A patch that mixes oily side chains with charged ones poses an awkward chemical problem: a binder has to cover the first kind without stranding the second away from water. The site considered here has phenylalanine, leucine and valine on loops and a strand, next to a helical stretch rich in acids. It belongs to a RelE/StbE family mRNA interferase toxin from a type II toxin-antitoxin system in Roseateles, and the binder was a nanobody of 125 residues. All the structures and binding effects below were computed, and none was measured.

Target sequence: MAIRWTRGALRNLQDLLAYIAADNPGRAVTFARELKDKIECLDEFPGLGHAGRMPGTRELVLHANYRVIYRTHAGTVQVLRIQHNAMRPR

Starting nanobody: QVQLQESGGGLVQAGGSLRLSCAASGHTFSIQVTGWFRQAPGKEREFVGAIIWYNGMASYADSVKDRFTISRDNAKNTVYLEMNNLKPEDTAVYYCAALAILEGYRTRRIRTLYWGQGTQVTVSS

Co-folded model of the target and the binder:
Amino acid sequence: MAIRWTRGALRNLQDLLAYIAADNPGRAVTFARELKDKIECLDEFPGLGHAGRMPGTRELVLHANYRVIYRTHAGTVQVLRIQHNAMRPR
Amino acid sequence: QVQLQESGGGLVQAGGSLRLSCAASGHTFSIQVTGWFRQAPGKEREFVGAIIWYNGMASYADSVKDRFTISRDNAKNTVYLEMNNLKPEDTAVYYCAALAILEGYRTRRIRTLYWGQGTQVTVSS
């Protein structure tokens, strides 16, 4: 399946990486690659995530603090949001 | 290049269980996801389930949910499909597939889906 990024998802990614880059520019680059690699798996395995909170969506855990919200529409995987759980106590 | 070997297929009576294995080997690679697919004669290949290597989370097709379990052994680069309460409609050739990323010398990443050769599962009544 082809993967399509919505404008919102791209903005989520850009904001996330800008936040990291303010403190660690090198880590921002490596983290972007890790997230993209994981999200791009959805082209071959769109069923990887679990049912999302909204009907018709799925969620995939990318990292302890991050998940992607996506859906399958017209034979395409649409990446809707990247959600940061930011500051979740552990 | 990644090589995948399935094992564990065979003949089993309805209600029985089997465990399939998918062992990955080869030159430098990073497996992201390993999945199981099956194909019965005259039918299209269908998704059974998959496991994510970085967190061990698995997802399943509705038809096998609650009967099948996917697990991994990172040390052995092996993924397992435990099939319980087997039904005649589970009869198929089962394939594993692994999505791997190979790092190139110029920071180019090559993402490739590798397939095993398949293992026959036959469920009789």
């Amino acid at each position: 399946m082809a993967i399509r990024w919505t404008r919102g998802a791209l903005r989520n990614l850009q904001d996330l990486l800008a936040y990291i880059a303010a403190d660690n520019p090198g880590r921002a680059v490596t983290f972007a690659r890790e997230l993209k690699d994981k999200i791009e798996c959805l082209d071959e395995f769109p069923g990887l995530g679990h049912a999302g909170r909204m009907p018709g969506t799925r969620e995939l855990v990318l990292h302890a603090n991050y998940r992607v919200i996506y859906r399958t529409h017209a034979g395409t995987v649409q990446v809707l949001r990247i959600q940061h759980n930011a500051m979740r106590p552990r | 290049q990644v090589q995948l070997q399935e094992s564990g297929g065979g003949l089993v009576q309805a209600g029985g269980s089997l465990r399939l294995s998918c062992a990955a080997s080869g030159h430098t690679f990073s497996i992201q996801v390993t999945g199981w697919f099956r194909q019965a004669p005259g039918k299209e290949r269908e998704f059974v389930g998959a496991i994510i290597w970085y967190n061990g989370m698995a997802s399943y097709a509705d038809s096998v949910k609650d009967r099948f379990t996917i697990s991994r052994d990172n040390a052995k680069n092996t993924v397992y499909l435990e099939m319980n309460n087997l039904k005649p409609e589970d009869t198929a050739v089962y394939y594993c597939a692994a999505l791997a990323i190979l790092e190139g010398y110029r920071t180019r990443r090559i993402r490739t889906l590798y397939w095993g050769q398949g293992t026959q599962v036959t469920v009789s009544s």

Numbering runs sequentially along each chain and follows no antibody scheme. At the outset, the nanobody's CDR1, CDR2, CDR3 and framework surrounded the target's F45, while CDR2 also reached the target's strand and CDR3 lay along its helix. Each variant was made from the best design so far and compared with it.

The first edit, L99D, replaced a CDR3 leucine that rested against the target's C41 and F45. Our calculations indicated that it disfavored complex formation, so the starting design stayed. The aspartate touched the same two residues but sat near the target's D43, and the nanobody lost A50's contact with F45 and E103's salt bridge to the target's R33. A negative charge was probably ill suited to a spot between an aromatic ring and another acid.

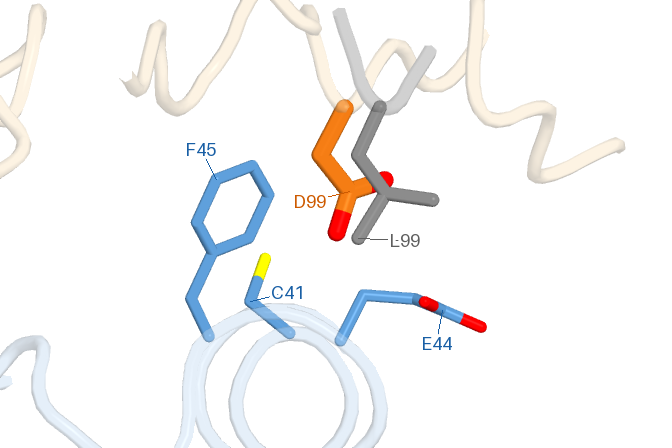
L99D beside the target's C41, E44 and F45, with the old side chain gray, the new one orange and target residues blue. Only one of the repeated predictions is pictured each time, with dashes for its possible hydrogen bonds; some don't hold up in repeat predictions, and the text doesn't count them.

Y54W/L99S changed that leucine along with a CDR2 tyrosine, which lay against the target's K38 and L62 and hydrogen-bonded to the backbone of V61. The pair was predicted to enhance affinity and became the best design so far. Tryptophan kept the tyrosine's contacts, reached the target's L60 and added a backbone hydrogen bond to L62, although the nanobody's M57 left V61. The serine only grazed C41 and F45. This comparison alone could not divide the credit.

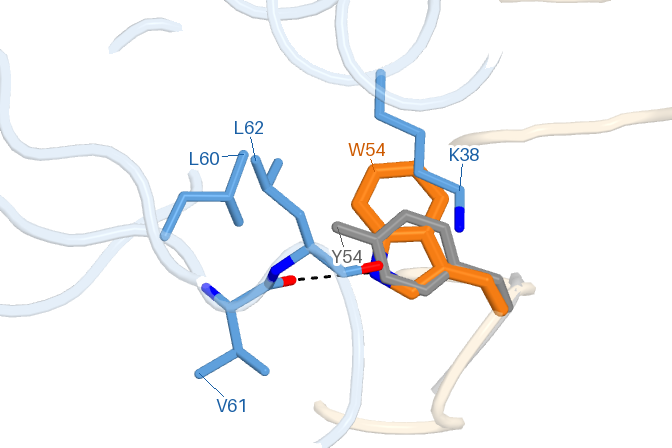
Y54W among the target's K38, L60, V61 and L62.

W54Y put tyrosine back against the target's strand while keeping S99. Our model estimated that this diminished binding, and W54 was retained. The contact with the target's L60 and the hydrogen bond to L62 disappeared. With just one residue changed, the comparison supported tryptophan itself, likely because its larger ring covered more of the nonpolar strand.

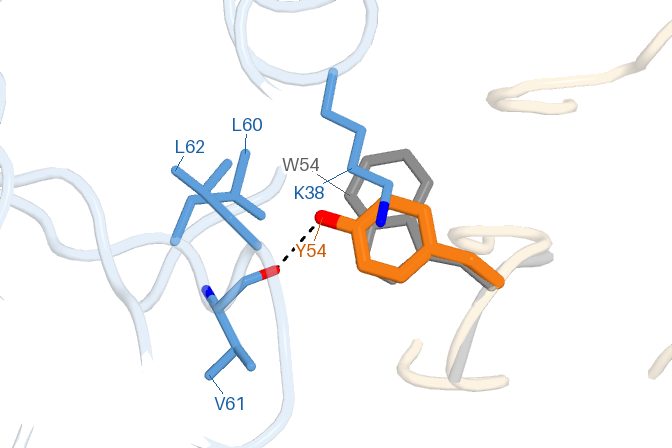
W54Y with the target's K38, L60, V61 and L62.

W54V offered a small, branched side chain in place of the same tryptophan. Had it gone ahead, the model said, the result would have been a far poorer binder than the best design so far. Valine made no lasting target contact, and the nanobody's Q32 came away from the target's C41. Being hydrophobic was apparently not enough without the reach of a ring.

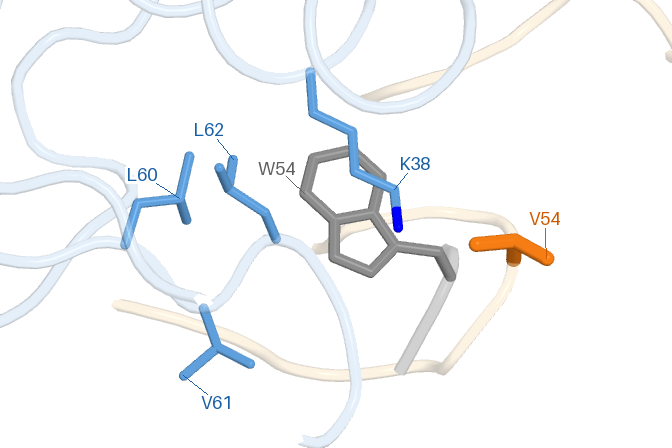
W54V near the target's K38, L60, V61 and L62.

S59G/S99T altered two serines. S59, in CDR2, touched the target's L48 and hydrogen-bonded to its backbone, while S99 brushed C41 and F45. The calculations indicated that the pair disfavored complex formation, and it was dropped. Threonine settled against C41 and new contacts appeared elsewhere, but glycine hardly met the target's loop. Losing that hold may have mattered, though neither edit was tested alone.

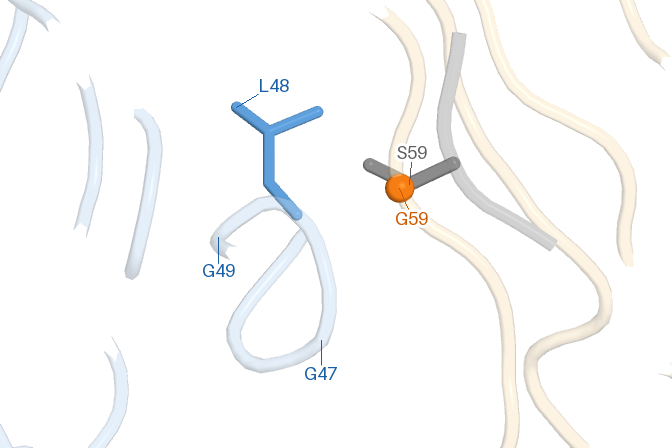
S59G beside the target's G47, L48 and G49.

G35L/S99N enlarged a CDR1 glycine and the CDR3 serine, both in faint contact with the target's F45. Predicted affinity fell sharply, and the variant was set aside. Both new side chains pressed on F45, while the nanobody's F37 and A50 lost it and S59 lost its hydrogen bond. The added bulk plausibly crowded the ring out of its seat.

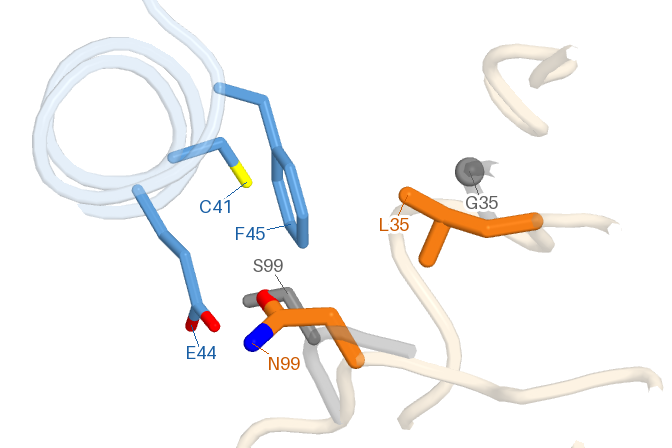
G35L and S99N around the target's C41, E44 and F45.

L113N put an amide in place of a CDR3 leucine that lay against the target's E44 and F45. Our model estimated that it boosted binding, making this the best design so far. Asparagine gave up F45 but hydrogen-bonded to the target's D43 and E44. The nanobody's A97 now met F45, S99 met C41 and R111 reached D37. A hydrogen-bond donor probably suited this acidic edge better than a hydrocarbon did.

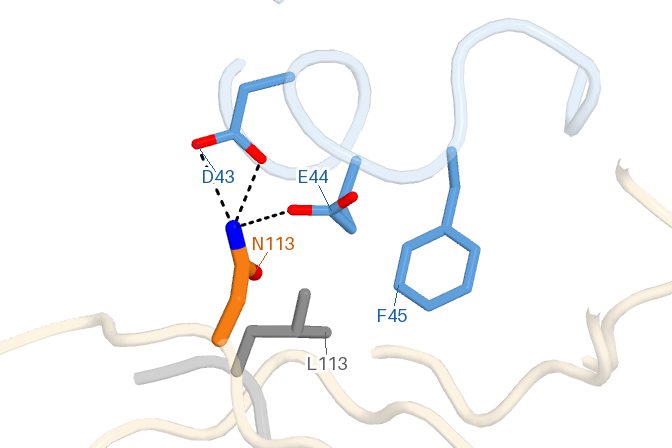
L113N next to the target's D43, E44 and F45.

S59Q/R111H changed the serine on the target's L48 and a CDR3 arginine that touched the target's D37, E40 and C41, hydrogen-bonded to E40's backbone and formed a salt bridge with D43. The variant was predicted to roughly match the best design so far, and was not adopted. Glutamine lost the serine's hydrogen bond but lay across the target's L48, G49 and H50. Histidine kept the bond to E40 and hydrogen-bonded to D43, so the new contacts may have offset the lost ones.

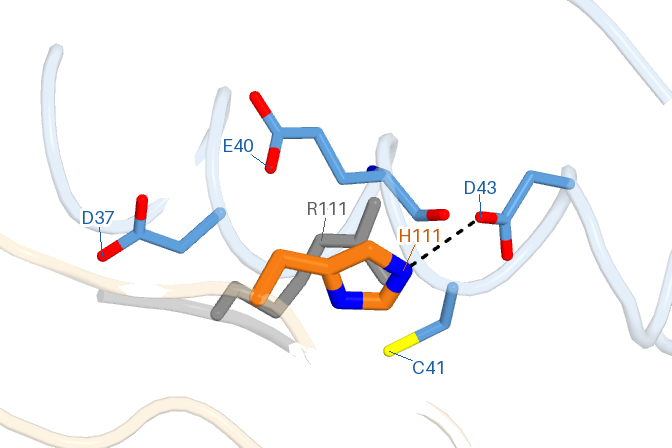
R111H with the target's D37, E40, C41 and D43.

E103R reversed the charge of a CDR3 glutamate that by then had no stable target contact. Our calculations found it about neutral toward complex formation, and E103 stayed. The arginine found no partner either, which suggested that charge counted for little at this distance.

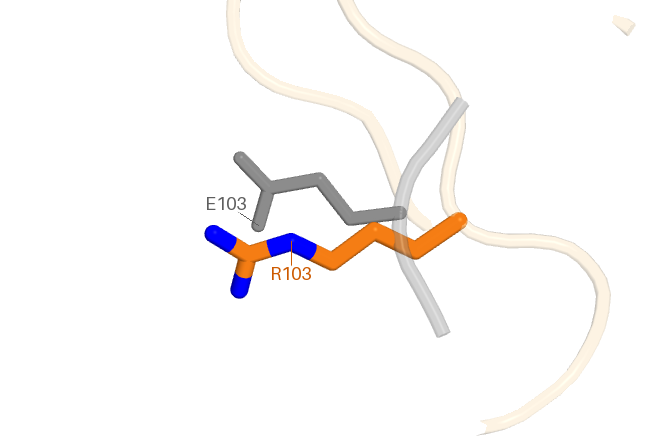
E103R, with no target residue close enough to be drawn.

I52V/R109Y trimmed a CDR2 isoleucine resting on the target's L48 and replaced a CDR3 arginine that just skimmed the target's R33. The pair left predicted affinity about the same and was not kept. Valine still reached L48, tyrosine had no steady contact, and the nanobody's S59 lost its hydrogen bond. Neither the extra carbon nor the arginine seemed essential.

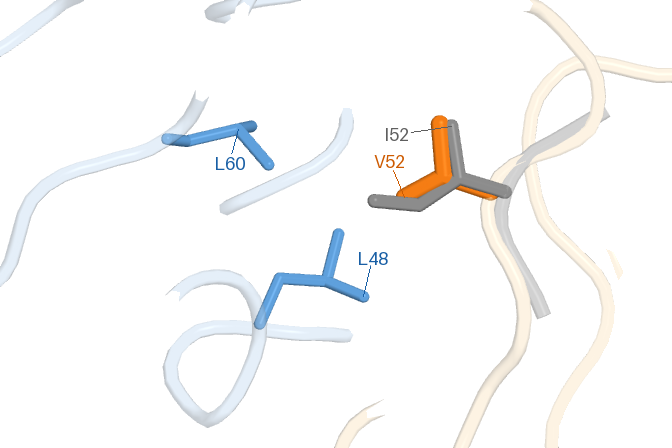
I52V near the target's L48 and L60.

A97D/A98V replaced two CDR3 alanines, the first lying against the target's F45 and the second scarcely touching it. Our model estimated that binding was greatly diminished, and both alanines stayed. No reliable pose emerged, so there were no new contacts to read. Burying an acid near the target's F45 and E44 could have been costly, but the valine might also have disturbed the nanobody.

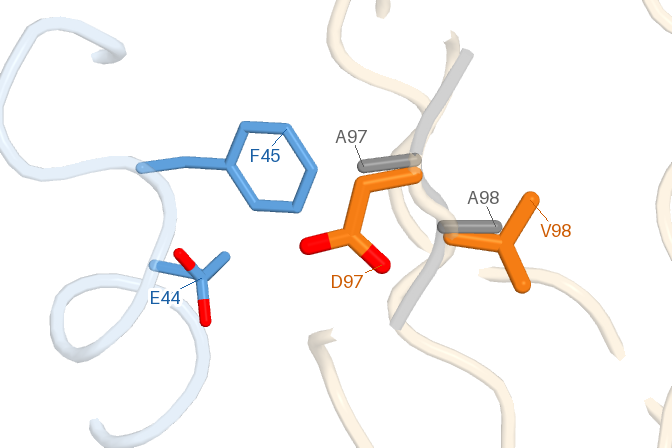
A97D and A98V laid onto the earlier design's pose, beside the target's E44 and F45.

S59G/R111K removed the serine side chain from the target's L48 and shortened the arginine spanning its acidic helix. The best design so far remained the better binder in the prediction. Lysine preserved the E40 hydrogen bond and the D43 salt bridge but missed D37 and C41, and glycine had no lasting contact. Both variants with G59 had now fallen short, casting suspicion on glycine without isolating it.

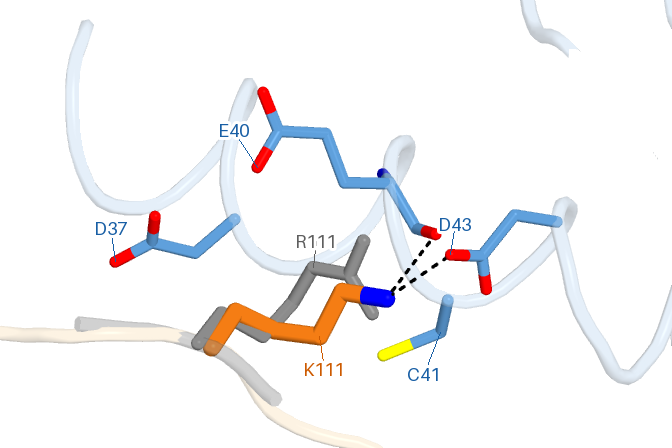
R111K alongside the target's D37, E40, C41 and D43.

Q32L/I52T made a CDR1 glutamine on the target's C41 nonpolar, and made the isoleucine on the target's L48 smaller and more polar. The calculations indicated that this favored complex formation, and it became the best design so far. Leucine touched both D37 and C41, threonine held on to L48, and the nanobody's M57 returned to the target's V61. Broader coverage of the helix was a plausible reason, but the gain belonged to the pair.

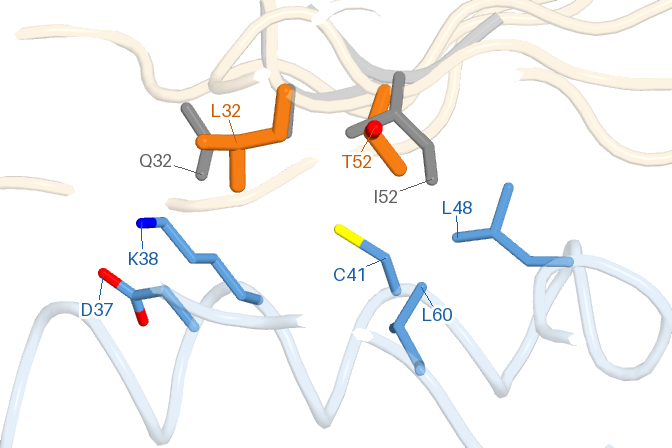
Q32L and I52T with the target's D37, K38, C41, L48 and L60.

S59A/R109I removed two polar side chains. The serine was then hydrogen-bonded to the target's backbone at L48 and G49, and the arginine formed a salt bridge with the target's D37. The pair was predicted to be about neutral for affinity and was not carried forward. Those bonds vanished, leaving alanine against L48 and isoleucine grazing R33. Together with the glutamine and glycine variants, this suggested that touching L48 mattered more than the hydroxyl at position 59.

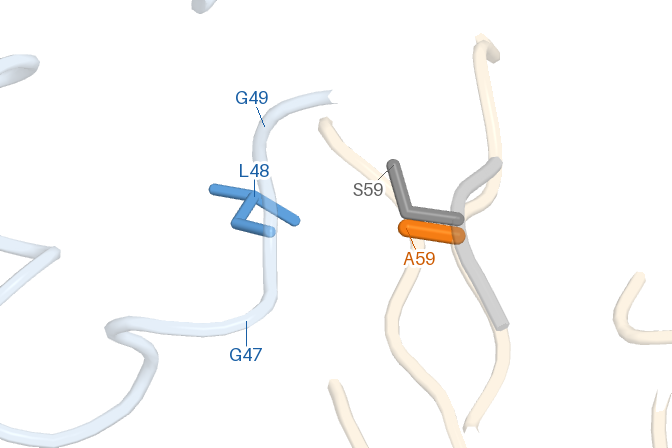
S59A beside the target's G47, L48 and G49.

N55S shortened a CDR2 asparagine in marginal contact with the target's V61. Our model estimated little change in binding, and N55 remained. Serine made no steady contact, but there had probably been little to lose.

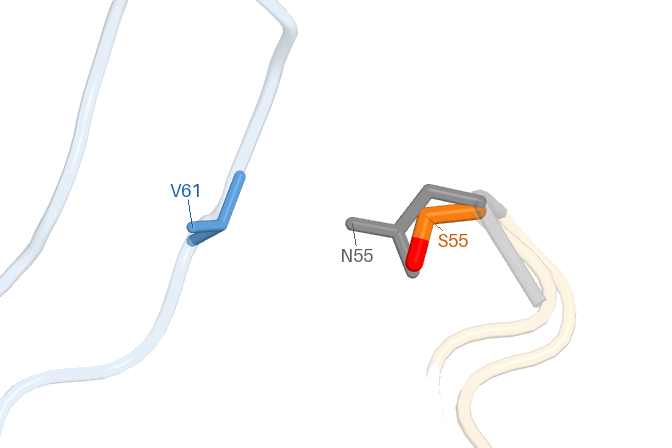
N55S near the target's V61.

G35V, with no accompanying edit, added a side chain to the glycine at the edge of the target's F45. The variant was predicted to bind far less well than the best design so far, which stood. Valine touched F45, but the nanobody's A50 and A97 no longer did, and S59 traded a backbone hydrogen bond at the target's G49 for one at G47. Echoing the leucine variant, this implied that glycine's value was the room it left for the ring.

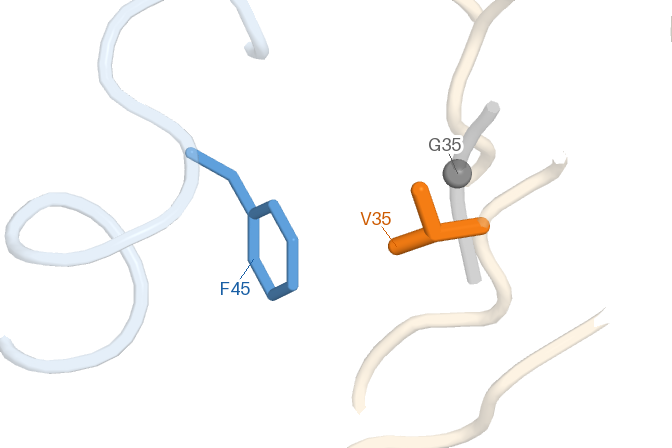
G35V against the target's F45.

A50W/M57I changed two CDR2 residues, an alanine on the target's F45 and a methionine on its V61. Our calculations indicated that the pair strongly disfavored complex formation, and it was discarded. Tryptophan touched F45, G47 and L48 and hydrogen-bonded to G47's backbone. However, the nanobody's F47 and S59 lost contacts with that loop, and isoleucine missed V61. The large ring may have wedged its neighbors away, though the methionine's loss could have contributed.

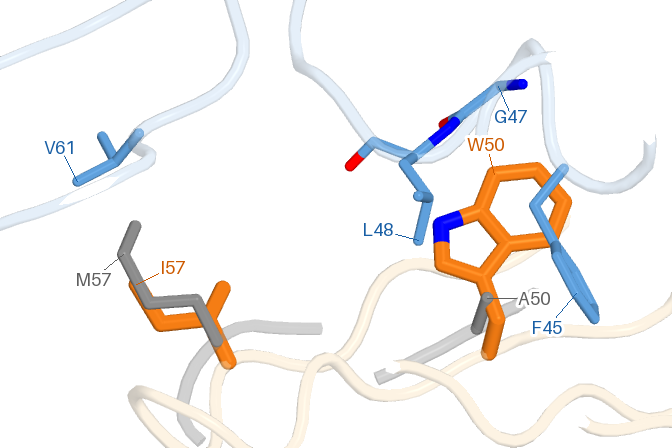
A50W and M57I with the target's F45, G47, L48 and V61.

A97I enlarged another alanine on the target's F45. The substitution was roughly neutral for predicted affinity, so A97 stayed. Isoleucine kept F45 and also reached the target's E44. This side of the pocket seemingly had room for a larger nonpolar group without rewarding it.

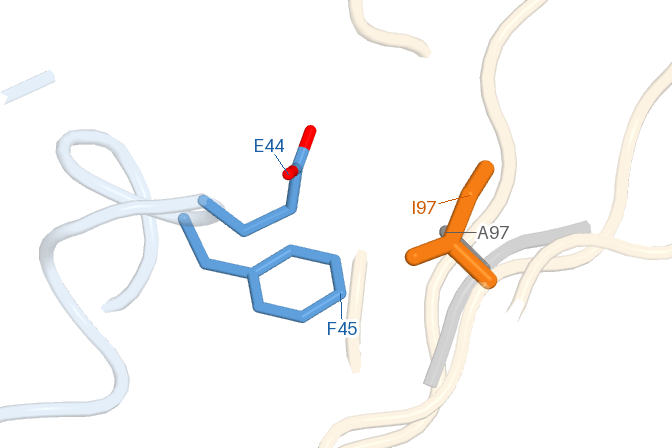
A97I beside the target's E44 and F45.

I101M exchanged a CDR3 isoleucine resting on the target's D37 for a flexible, unbranched side chain. Our model estimated that binding hardly changed, and I101 was kept. Methionine made the same contact, suggesting that exact shape mattered little there.

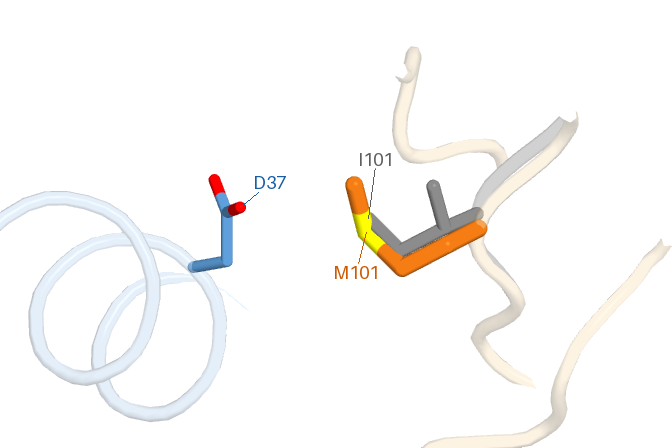
I101M next to the target's D37.

The best design overall carried Q32L/I52T/Y54W/L99S/L113N. It was predicted to bind far better than the starting nanobody, with a confidently modelled interface.

Final nanobody: QVQLQESGGGLVQAGGSLRLSCAASGHTFSILVTGWFRQAPGKEREFVGAITWWNGMASYADSVKDRFTISRDNAKNTVYLEMNNLKPEDTAVYYCAASAILEGYRTRRIRTNYWGQGTQVTVSS

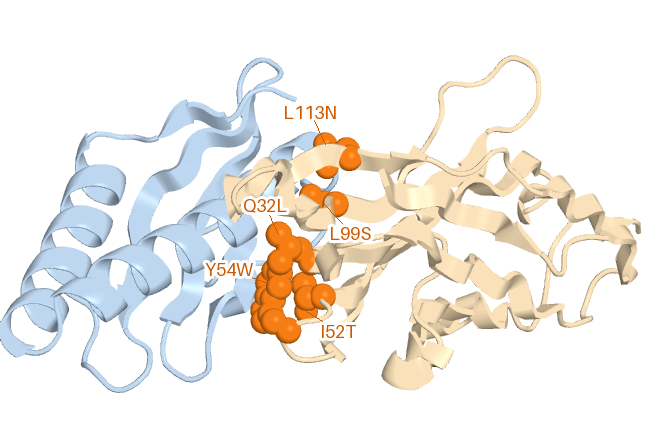
The whole final complex, with the target pale blue, the nanobody pale orange and the side chains that differ from the start as orange spheres.

For this target, the predictions favored a roomy nonpolar pocket around its F45, lined by the nanobody's V33, F37, A50 and A97, with glycine at 35. Along the target's K38 and L60 to L62, they favored a large aromatic at nanobody position 54, with tryptophan ahead of tyrosine and valine far behind. At the target's D43 and E44, they preferred asparagine to leucine at 113, alongside a donor at 111 such as the retained arginine. L32 on the target's helix and T52 on its L48 were favored as a pair, and the small S99 was carried along without a separate test. Position 59 appeared to need a side chain that reached L48, while 55, 101, 103 and 109 tolerated the changes tried.

The predictions argued most directly against filling the space at nanobody position 35, shrinking the ring at 54 and putting an acid at 99. On the weaker evidence of paired edits, they also discouraged aspartate at 97, tryptophan at 50 and glycine at 59.